# Antibody substitutions against a bacterial YARHG domain-containing protein

This largely helical site on a bacterial YARHG domain-containing protein poses a mixed chemical problem. Aromatic and aliphatic side chains lie among charged and polar ones, so a binder must cover greasy surface without burying polar groups unpartnered.

Target sequence: MKKAAIAALLFLAGATPGLAQSCDEFWYQRNMIYKEAGYCFKTANAIRNFGNAGCKYDDQADVPLSARLRAEIAEIKSLERAMKCAP

Starting antibody Fv: VH: QVQLVQSGAEVKKPGSSVKVSCKASGGSINYYGVSWVRQAPGQGLEYLGWIRPYFDTAKYNEKFKGRVTITADKSTSTAYMELSSLRSEDTAVYYCARGMPLVFFELISIEYWGQGTMVTVSS VL: DVVMTQSPLSLPVTLGQPASISCRSSQSLVFLNGIILLYWFQQRPGQSPRRLIYKASNLDSGVPDRFSGSGSGTDFTLKISRVEAEDVGVYYCMQGLHGPVTFGQGTKLEIK

The two are predicted to dock like this:
């Protein structure tokens, strides 16, 4: 595998600069809102990144979020769909 | 309520460096973005850069790249900004600010500001 | 860098009268799904800046409803429906879409 071929493939396969980073950013941001509100994460990736120390709510529906924060999460999910981020 | 408390005023000579601290109390910076913004006397606001302490990743305004270093200590919930090769035009109030992570790409949500740190550069 | 241009730079206003501050960006601030990354800050004399408006039109918590923001694309407006004495200070627009983050020059609001 040549450096030039790898570089060209990465640029083409990445669609646009920052797309993969954007999906990671969206995922991190909405889960940080849940972490701050006391959600108990279920997935290994979220537990690895945020941990469950001191968490209070096992169900996302029970997490006490203001209307502003719920709107923020919905906006982020809409952006994830537009970017075709992995679920 | 989170408060950002910055280190005290400094008087520096040209060519030296300054390191300003920004400590969170009543909350944490670890999962947020911390930005640094300066304001020369009688002037507007100028962005220096930011850090996400959890990921230990910093981004800089290219105008200051090579002279500014932004770091964080997660254990103390403290961010730092160091500006090297100081010039008289670096005389300013330096602010740290924490924001909700609504920032996409180089997007910054700036919500809570520190009290500011006056840095005076004079011969 | 994206240039943020405010007008006017000095804004003397009679108490109780409306005030309007314009901010123009050199590039569009519209992101995916119509999200607008334009912010307004107030800096009262001797104080740190305070966020008033996020995403062009959303009022921050604790900000009086006499403040409003509008605009899209490159042209934005901050309005104060009835200016009060506590509104004295400098107002800045900020764009958060294009690196680096940039601010307008500021508009100094004074009571005449």
């Amino acid at each position: 595998m040549k450096k030039a071929a790898i570089a060209a493939l990465l640029f083409l396969a990445g669609a646009t600069p920052g797309l993969a980073q954007s999906c990671d950013e969206f995922w991190y941001q909405r889960n940080m809102i849940y972490k701050e509100a006391g959600y108990c994460f279920k997935t290994a990736n979220a537990i690895r990144n945020f941990g469950n120390a001191g968490c209070k709510y096992d169900d996302q529906a029970d997490v006490p979020l203001s209307a502003r924060l719920r709107a923020e999460i919905a906006e982020i999910k809409s952006l994830e769909r537009a970017m075709k981020c992995a679920p | 309520q989170v408060q950002l408390v910055q280190s005290g005023a400094e008087v520096k000579k040209p060519g030296s460096s300054v390191k300003v601290s920004c400590k969170a109390s009543g909350g944490s910076i670890n999962y947020y973005g911390v930005s640094w913004v300066r304001q020369a006397p009688g002037q507007g606001l100028e962005y220096l850069g930011w850090i996400r302490p959890y990921f230990d990743t910093a981004k800089y305004n290219e105008k200051f790249k090579g002279r500014v270093t932004i770091t964080a200590d997660k254990s103390t919930s403290t961010a730092y900004m160091e500006l090297s090769s100081l010039r008289s035009e670096d005389t300013a109030v330096y602010y740290c600010a924490r924001g909700m992570p609504l920032v996409f790409f180089e997007l910054i949500s700036i919500e809570y500001w520190g009290q500011g740190t006056m840095v005076t550069v004079s011969s | 860098d994206v240039v943020m241009t405010q007008s006017p730079l000095s804004l003397p206003v009679t108490l109780g009268q409306p005030a309007s501050i314009s901010c123009r960006s050199s590039q569009s601030l519209v992101f995916l799904n119509g999200i607008i990354l334009l912010y307004w800050f107030q800096q009262r004399p001797g104080q740190s800046p305070r966020r008033l408006i996020y995403k062009a039109s959303n009022l921050d918590s604790g900000v009086p409803d006499r403040f409003s923001g509008s605009g899209s694309g490159t042209d934005f407006t901050l309005k104060i429906s009835r200016v009060e004495a506590e509104d004295v200070g400098v107002y800045y627009c900020m764009q958060g879409l294009h690196g680096p983050v940039t601010f307008g020059q500021g508009t100094k609001l004074e009571i005449k």

All structures and binding outcomes here come from computation rather than measurement. Numbering is sequential along each chain. Binder residues are marked VH or VL, and unmarked residues belong to the target. Each mutant is compared with the parent sequence, the best design up to that point.

1. Is VH Y31→M/VH Y32→Q/VL Y54→N predicted to help binding, hinder it, or neither? Neither, really. In CDR-H1, VH M31 still covers M32 and F50, while VH Q32 hydrogen-bonds to E36. The pose moves and a salt bridge to E72 disappears, so gains may offset losses.

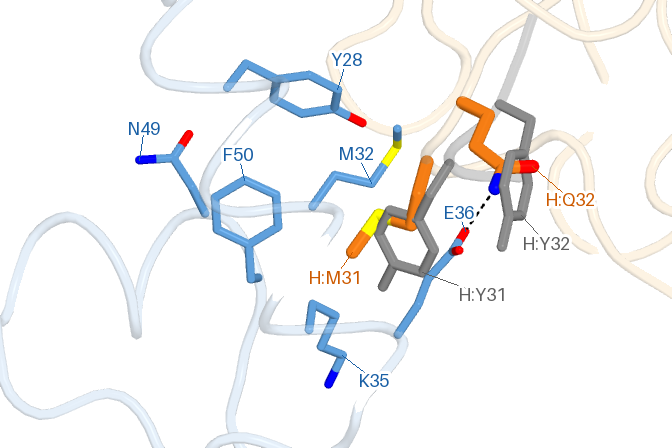
VH Y31→M/VH Y32→Q beside M32, E36 and F50, with old side chains gray, new ones orange and target residues blue. Each close-up shows one of several predicted models, with close polar atoms joined by dashes; the text follows the consensus of the predictions, so the two can differ.

2. If the binder carried VH G99→I/VH P101→R/VL I36→T, would predicted binding strengthen? No, it would stay about the same. In CDR-H3, VH R101 trades contact with Q29 and M32 for a salt bridge to E72, perhaps offset by repulsion from nearby R68. The other substitutions make no lasting contact.

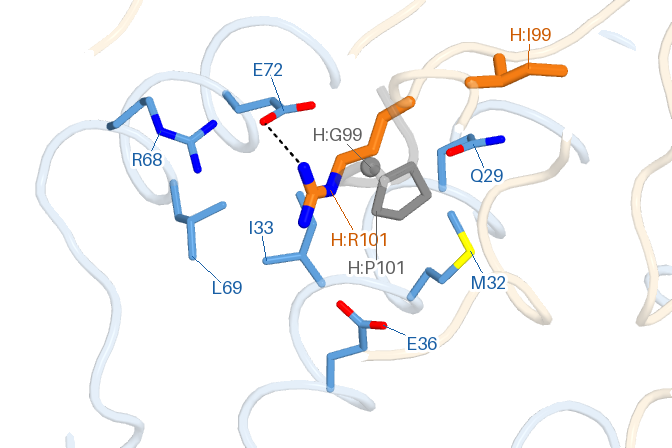
VH P101→R/VH G99→I near Q29, M32, R68 and E72.

3. Is VH Y31→D/VH Y32→F a poorer predicted binder than the parent sequence? Yes, a poorer one. The mutant cannot be placed reliably, but aspartate plausibly suits the hydrophobic patch of Y28, M32 and F50 less well than tyrosine does.

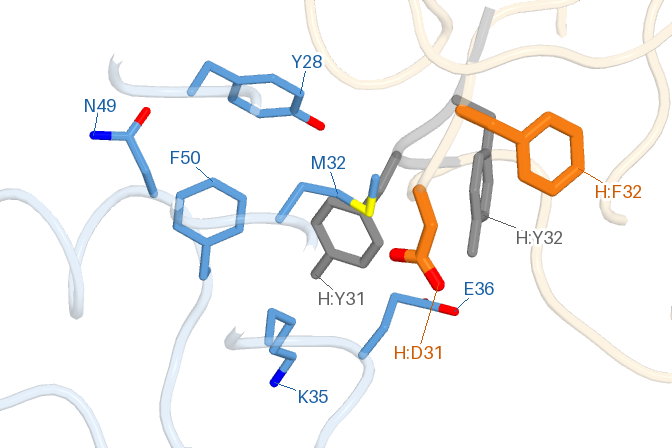
VH Y31→D/VH Y32→F near Y28, M32, E36 and F50.

4. Up, down or flat: where does VH S28→T/VH Y54→H/VH M100→F take predicted binding? Up, and this becomes the parent sequence. In CDR-H2, VH H54 stays against Y28 and N49, hydrogen-bonding to the N49 side chain instead of its backbone. The other new residues lack steady contacts, making histidine a plausible but unproven cause.

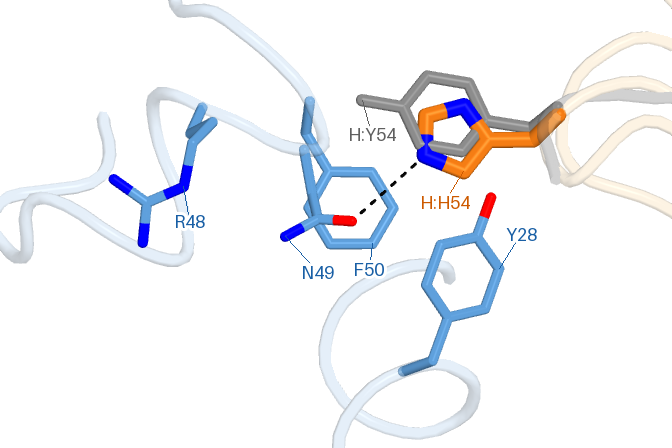
VH Y54→H beside Y28 and N49.

5. Does VH L102→T/VL L32→W improve predicted binding? No, it is far worse. No dependable pose emerges. In CDR-L1, VL L32 rests against L79 and M83, where tryptophan may be too bulky; VH L102 only grazes Q29 beforehand.

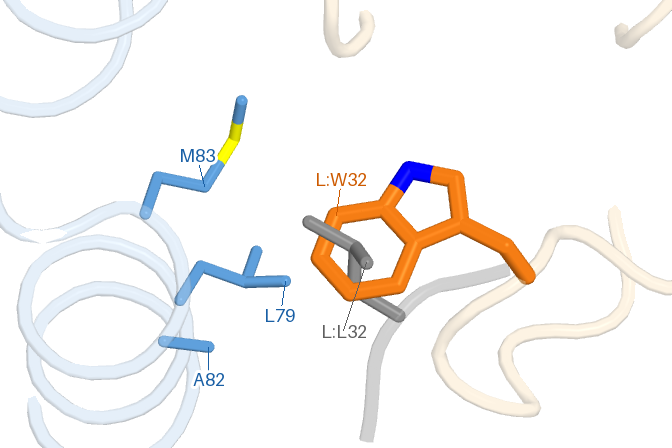
VL L32→W beside L79, A82 and M83.

6. What is your verdict on VH H54→Y/VL L32→I/VL I36→T: help, hindrance or neither? A large predicted hindrance, with no trustworthy structure to explain it. The substitutions may disturb both histidine's bond to N49 and leucine's fit against L79 and M83.

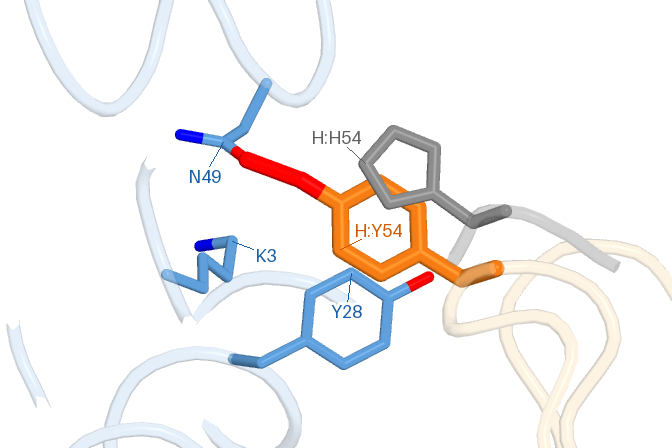
VH H54→Y with K3, Y28 and N49.

7. With VH F100→M/VL N33→L, would modelled binding get stronger? Yes, and both substitutions are carried forward. The restored VH M100 meets M32 in a shifted pose. VL L33 gives up hydrogen bonds to S78 and lies against S78 and L79, suggesting that nonpolar contact suits this helix, though neither substitution is tested alone.

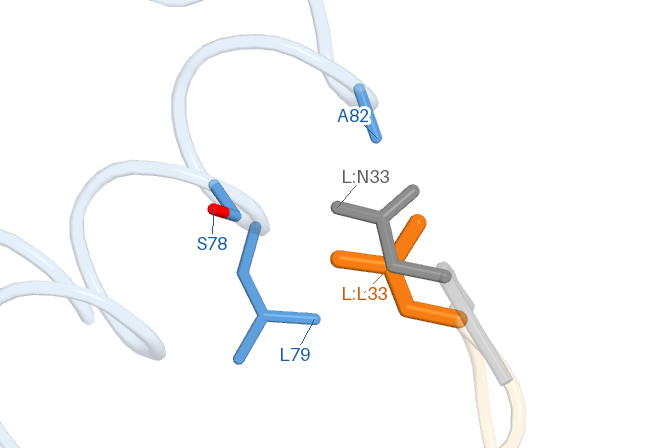
VL N33→L beside S78, L79 and A82.

8. Should VH Y31→E/VH L102→G bind more poorly than the parent sequence? Yes, far more poorly in the prediction, and its placement is uncertain. Glutamate replaces a tyrosine that contacts M32, K35 and F50 and hydrogen-bonds to the F50 backbone. Glycine may also loosen CDR-H3.

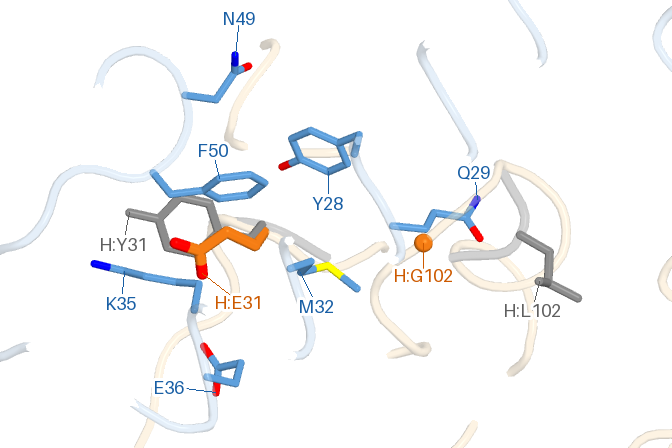
VH Y31→E/VH L102→G near Q29, M32, K35 and F50.

9. Does VH H54→F/VH L102→S/VH V103→H send computed binding up, send it down or leave it flat? Down. VH F54 still touches Y28 and N49, but its ring cannot supply histidine's hydrogen bond. The two CDR-H3 positions remain marginal contacts, while the binder moves and loses the VH E111 salt bridge to R68.

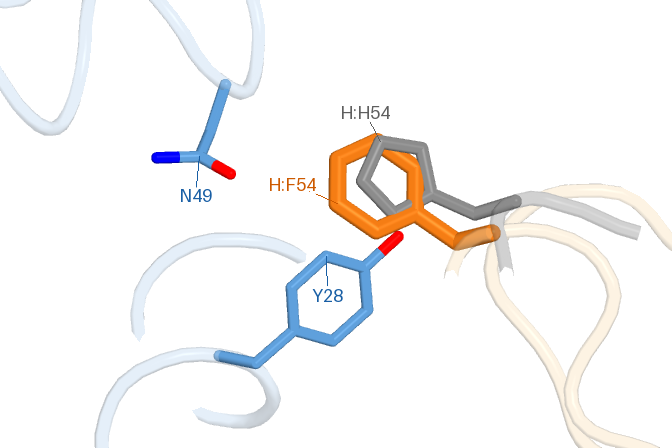
VH H54→F beside Y28 and N49.

10. Does VH P101→R/VH F104→L/VH E111→D make the antibody bind better? No, it is predicted to bind worse. VH R101 loses proline's backbone bond to Q29 and its contact with M32, and VH L104 leaves S22 and E25 for P17. The R68 salt bridge also goes, perhaps because aspartate is too short.

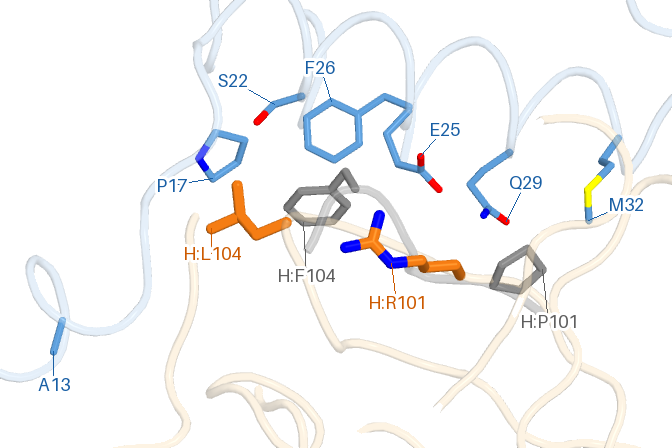
VH F104→L/VH P101→R near P17, S22, E25, Q29 and M32.

11. Would you call VH H54→Y/VH M100→L/VH F104→E a help, a hindrance or neither? A major hindrance to predicted binding. Without a reliable pose the cause is unclear, but replacing the phenylalanine beside E25 with glutamate could bring like charges together.

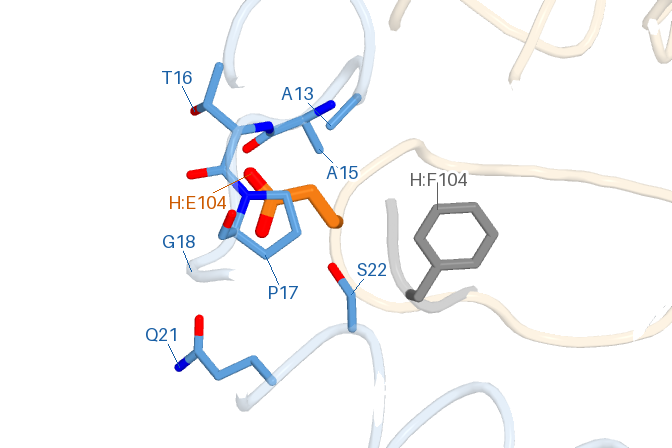
VH F104→E near P17, G18, Q21 and S22.

12. If the binder carried VH V103→Q/VL L33→T/VL Y54→Q, would predicted binding strengthen? No, it would weaken greatly. VL T33 still reaches S78 and L79, though with less nonpolar surface, and framework residue VL Q54 only brushes R68, which the tyrosine lies against. As the pose changes, hydrogen bonds to F50 and Q29 vanish.

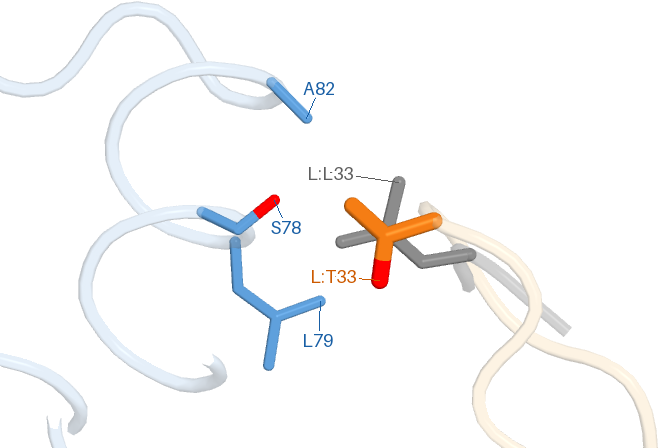
VL L33→T beside S78, L79 and A82.

13. Is VH H54→Y/VH E106→G expected to be a poorer binder than the parent sequence? Yes, much poorer. Tyrosine still hydrogen-bonds to N49 but no longer nestles against it, and VH Y31 loses its bond to F50. Ring size may therefore matter, although glycine could alter CDR-H3 without touching the target.

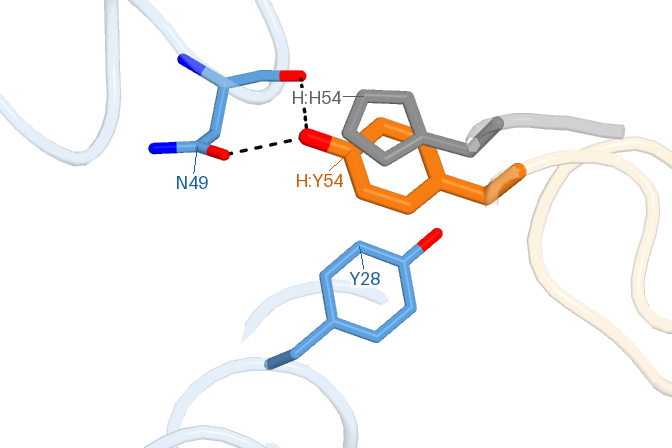
VH H54→Y beside Y28 and N49.

14. Up, down or flat: how does VH R52→V/VL L33→N affect modelled binding? Far down. Valine removes the CDR-H2 salt bridge to E25, while asparagine exchanges leucine's packing for hydrogen bonds to S78. New contacts elsewhere in the shifted pose apparently cannot compensate.

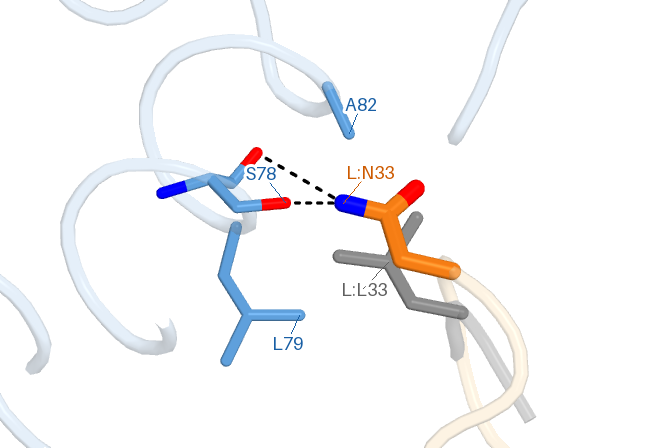
VL L33→N beside S78, L79 and A82.

15. Does VH V103→I/VH F105→A improve binding? No, the prediction stays about the same. VH I103 gains a backbone hydrogen bond to Q29. VH F105 only skims S22 in the parent sequence, which may explain why its ring can be spared.

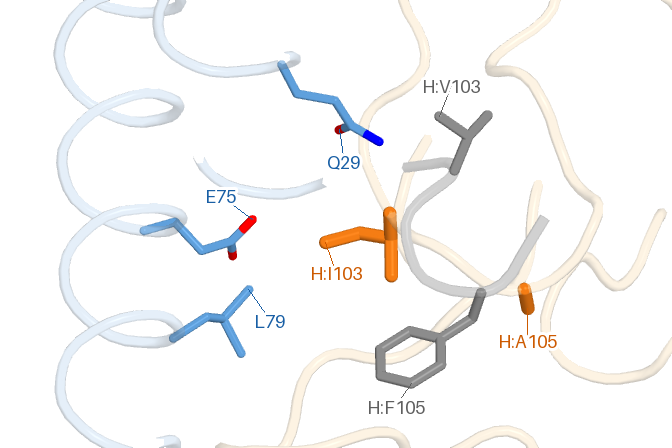
VH V103→I/VH F105→A with Q29, E75 and L79.

16. Is VH F105→I/VL L32→V a help, a hindrance or neither? A large predicted hindrance. VL V32 keeps contact with L79 and VH I105 remains peripheral, yet the binder shifts, losing hydrogen bonds to F50 and Q29 and a contact with M32. The damage seems indirect.

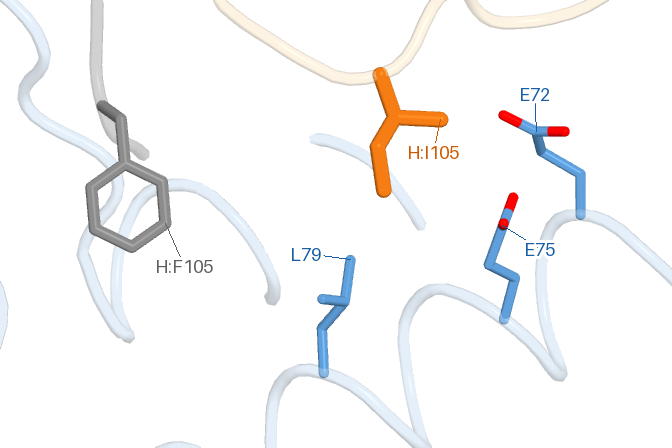
VH F105→I with E72, E75 and L79.

17. Would VH P101→W/VL L33→W strengthen computed binding? No, it would weaken sharply. The complex has no well-defined arrangement. The large rings may crowd the places where proline meets Q29 and M32 and leucine meets S78 and L79.

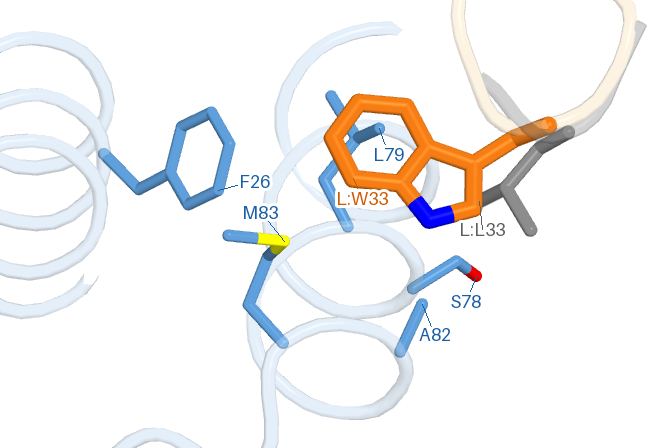
VL L33→W near S78, L79, A82 and M83.

18. Is VH Y32→H/VH P101→I a poorer binder than the parent sequence? No, it is predicted to be better, and it is kept. VH H32 retains contact with M32 but releases E36, which forms a salt bridge with VH R98. VH I101 makes no steady contact, so the gain may come from the altered pose, which also brings VH M100 onto Q29 and VH L102 onto E25.

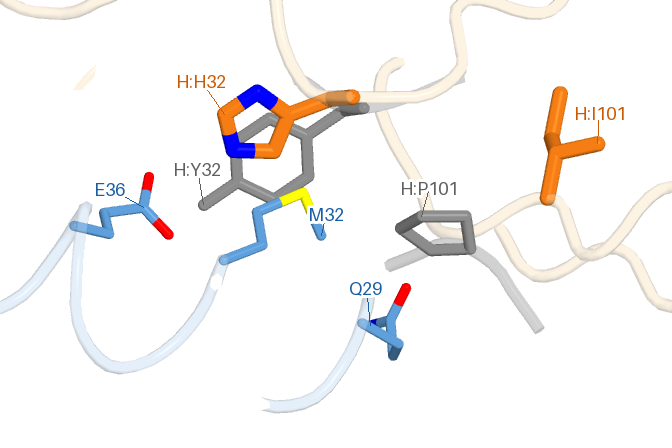
VH Y32→H/VH P101→I near Q29, M32 and E36.

Mutant 18 is the best design overall, differing from the start by VH S28→T/VH Y32→H/VH Y54→H/VH P101→I/VL N33→L. Its predicted binding is far better than the starting antibody's, and its interface is modelled with moderate confidence.

Final sequence: VH: QVQLVQSGAEVKKPGSSVKVSCKASGGTINYHGVSWVRQAPGQGLEYLGWIRPHFDTAKYNEKFKGRVTITADKSTSTAYMELSSLRSEDTAVYYCARGMILVFFELISIEYWGQGTMVTVSS VL: DVVMTQSPLSLPVTLGQPASISCRSSQSLVFLLGIILLYWFQQRPGQSPRRLIYKASNLDSGVPDRFSGSGSGTDFTLKISRVEAEDVGVYYCMQGLHGPVTFGQGTKLEIK

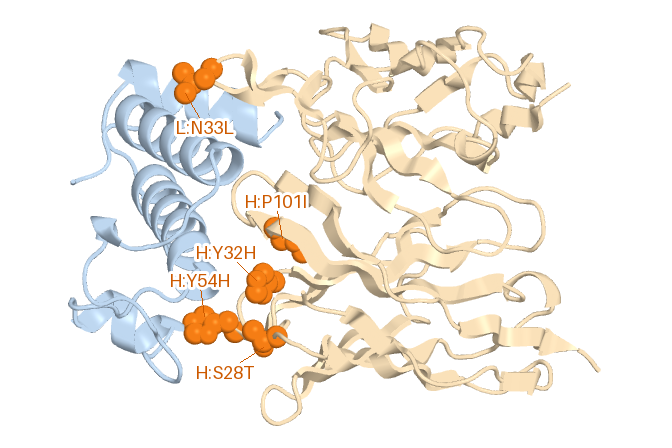
The final complex, with the target pale blue, the binder pale orange and side chains that differ from the start as orange spheres.

What does this target want from a binder? Because the substitutions come in groups, each preference is an inference. Around Y28, M32, N49 and F50, the predictions favor the broad ring of VH Y31, with methionine tolerated, and the compact, hydrogen-bonding ring of VH H54. Near S78 and L79, they favor leucine at VL positions 32 and 33. Charged partners match the target's charges: VH R52 with E25, VH R98 with E36, VH E111 with R68 and VL K55 with E75. VH F104 adds aromatic contact near G18 and Q21, as VL Y54 does at R68.

The predictions argue against acidic side chains at VH positions 31 and 104, larger rings at VH position 54, bulky, β-branched or polar replacements for the two VL leucines, and giving up the salt bridges to E25 and R68.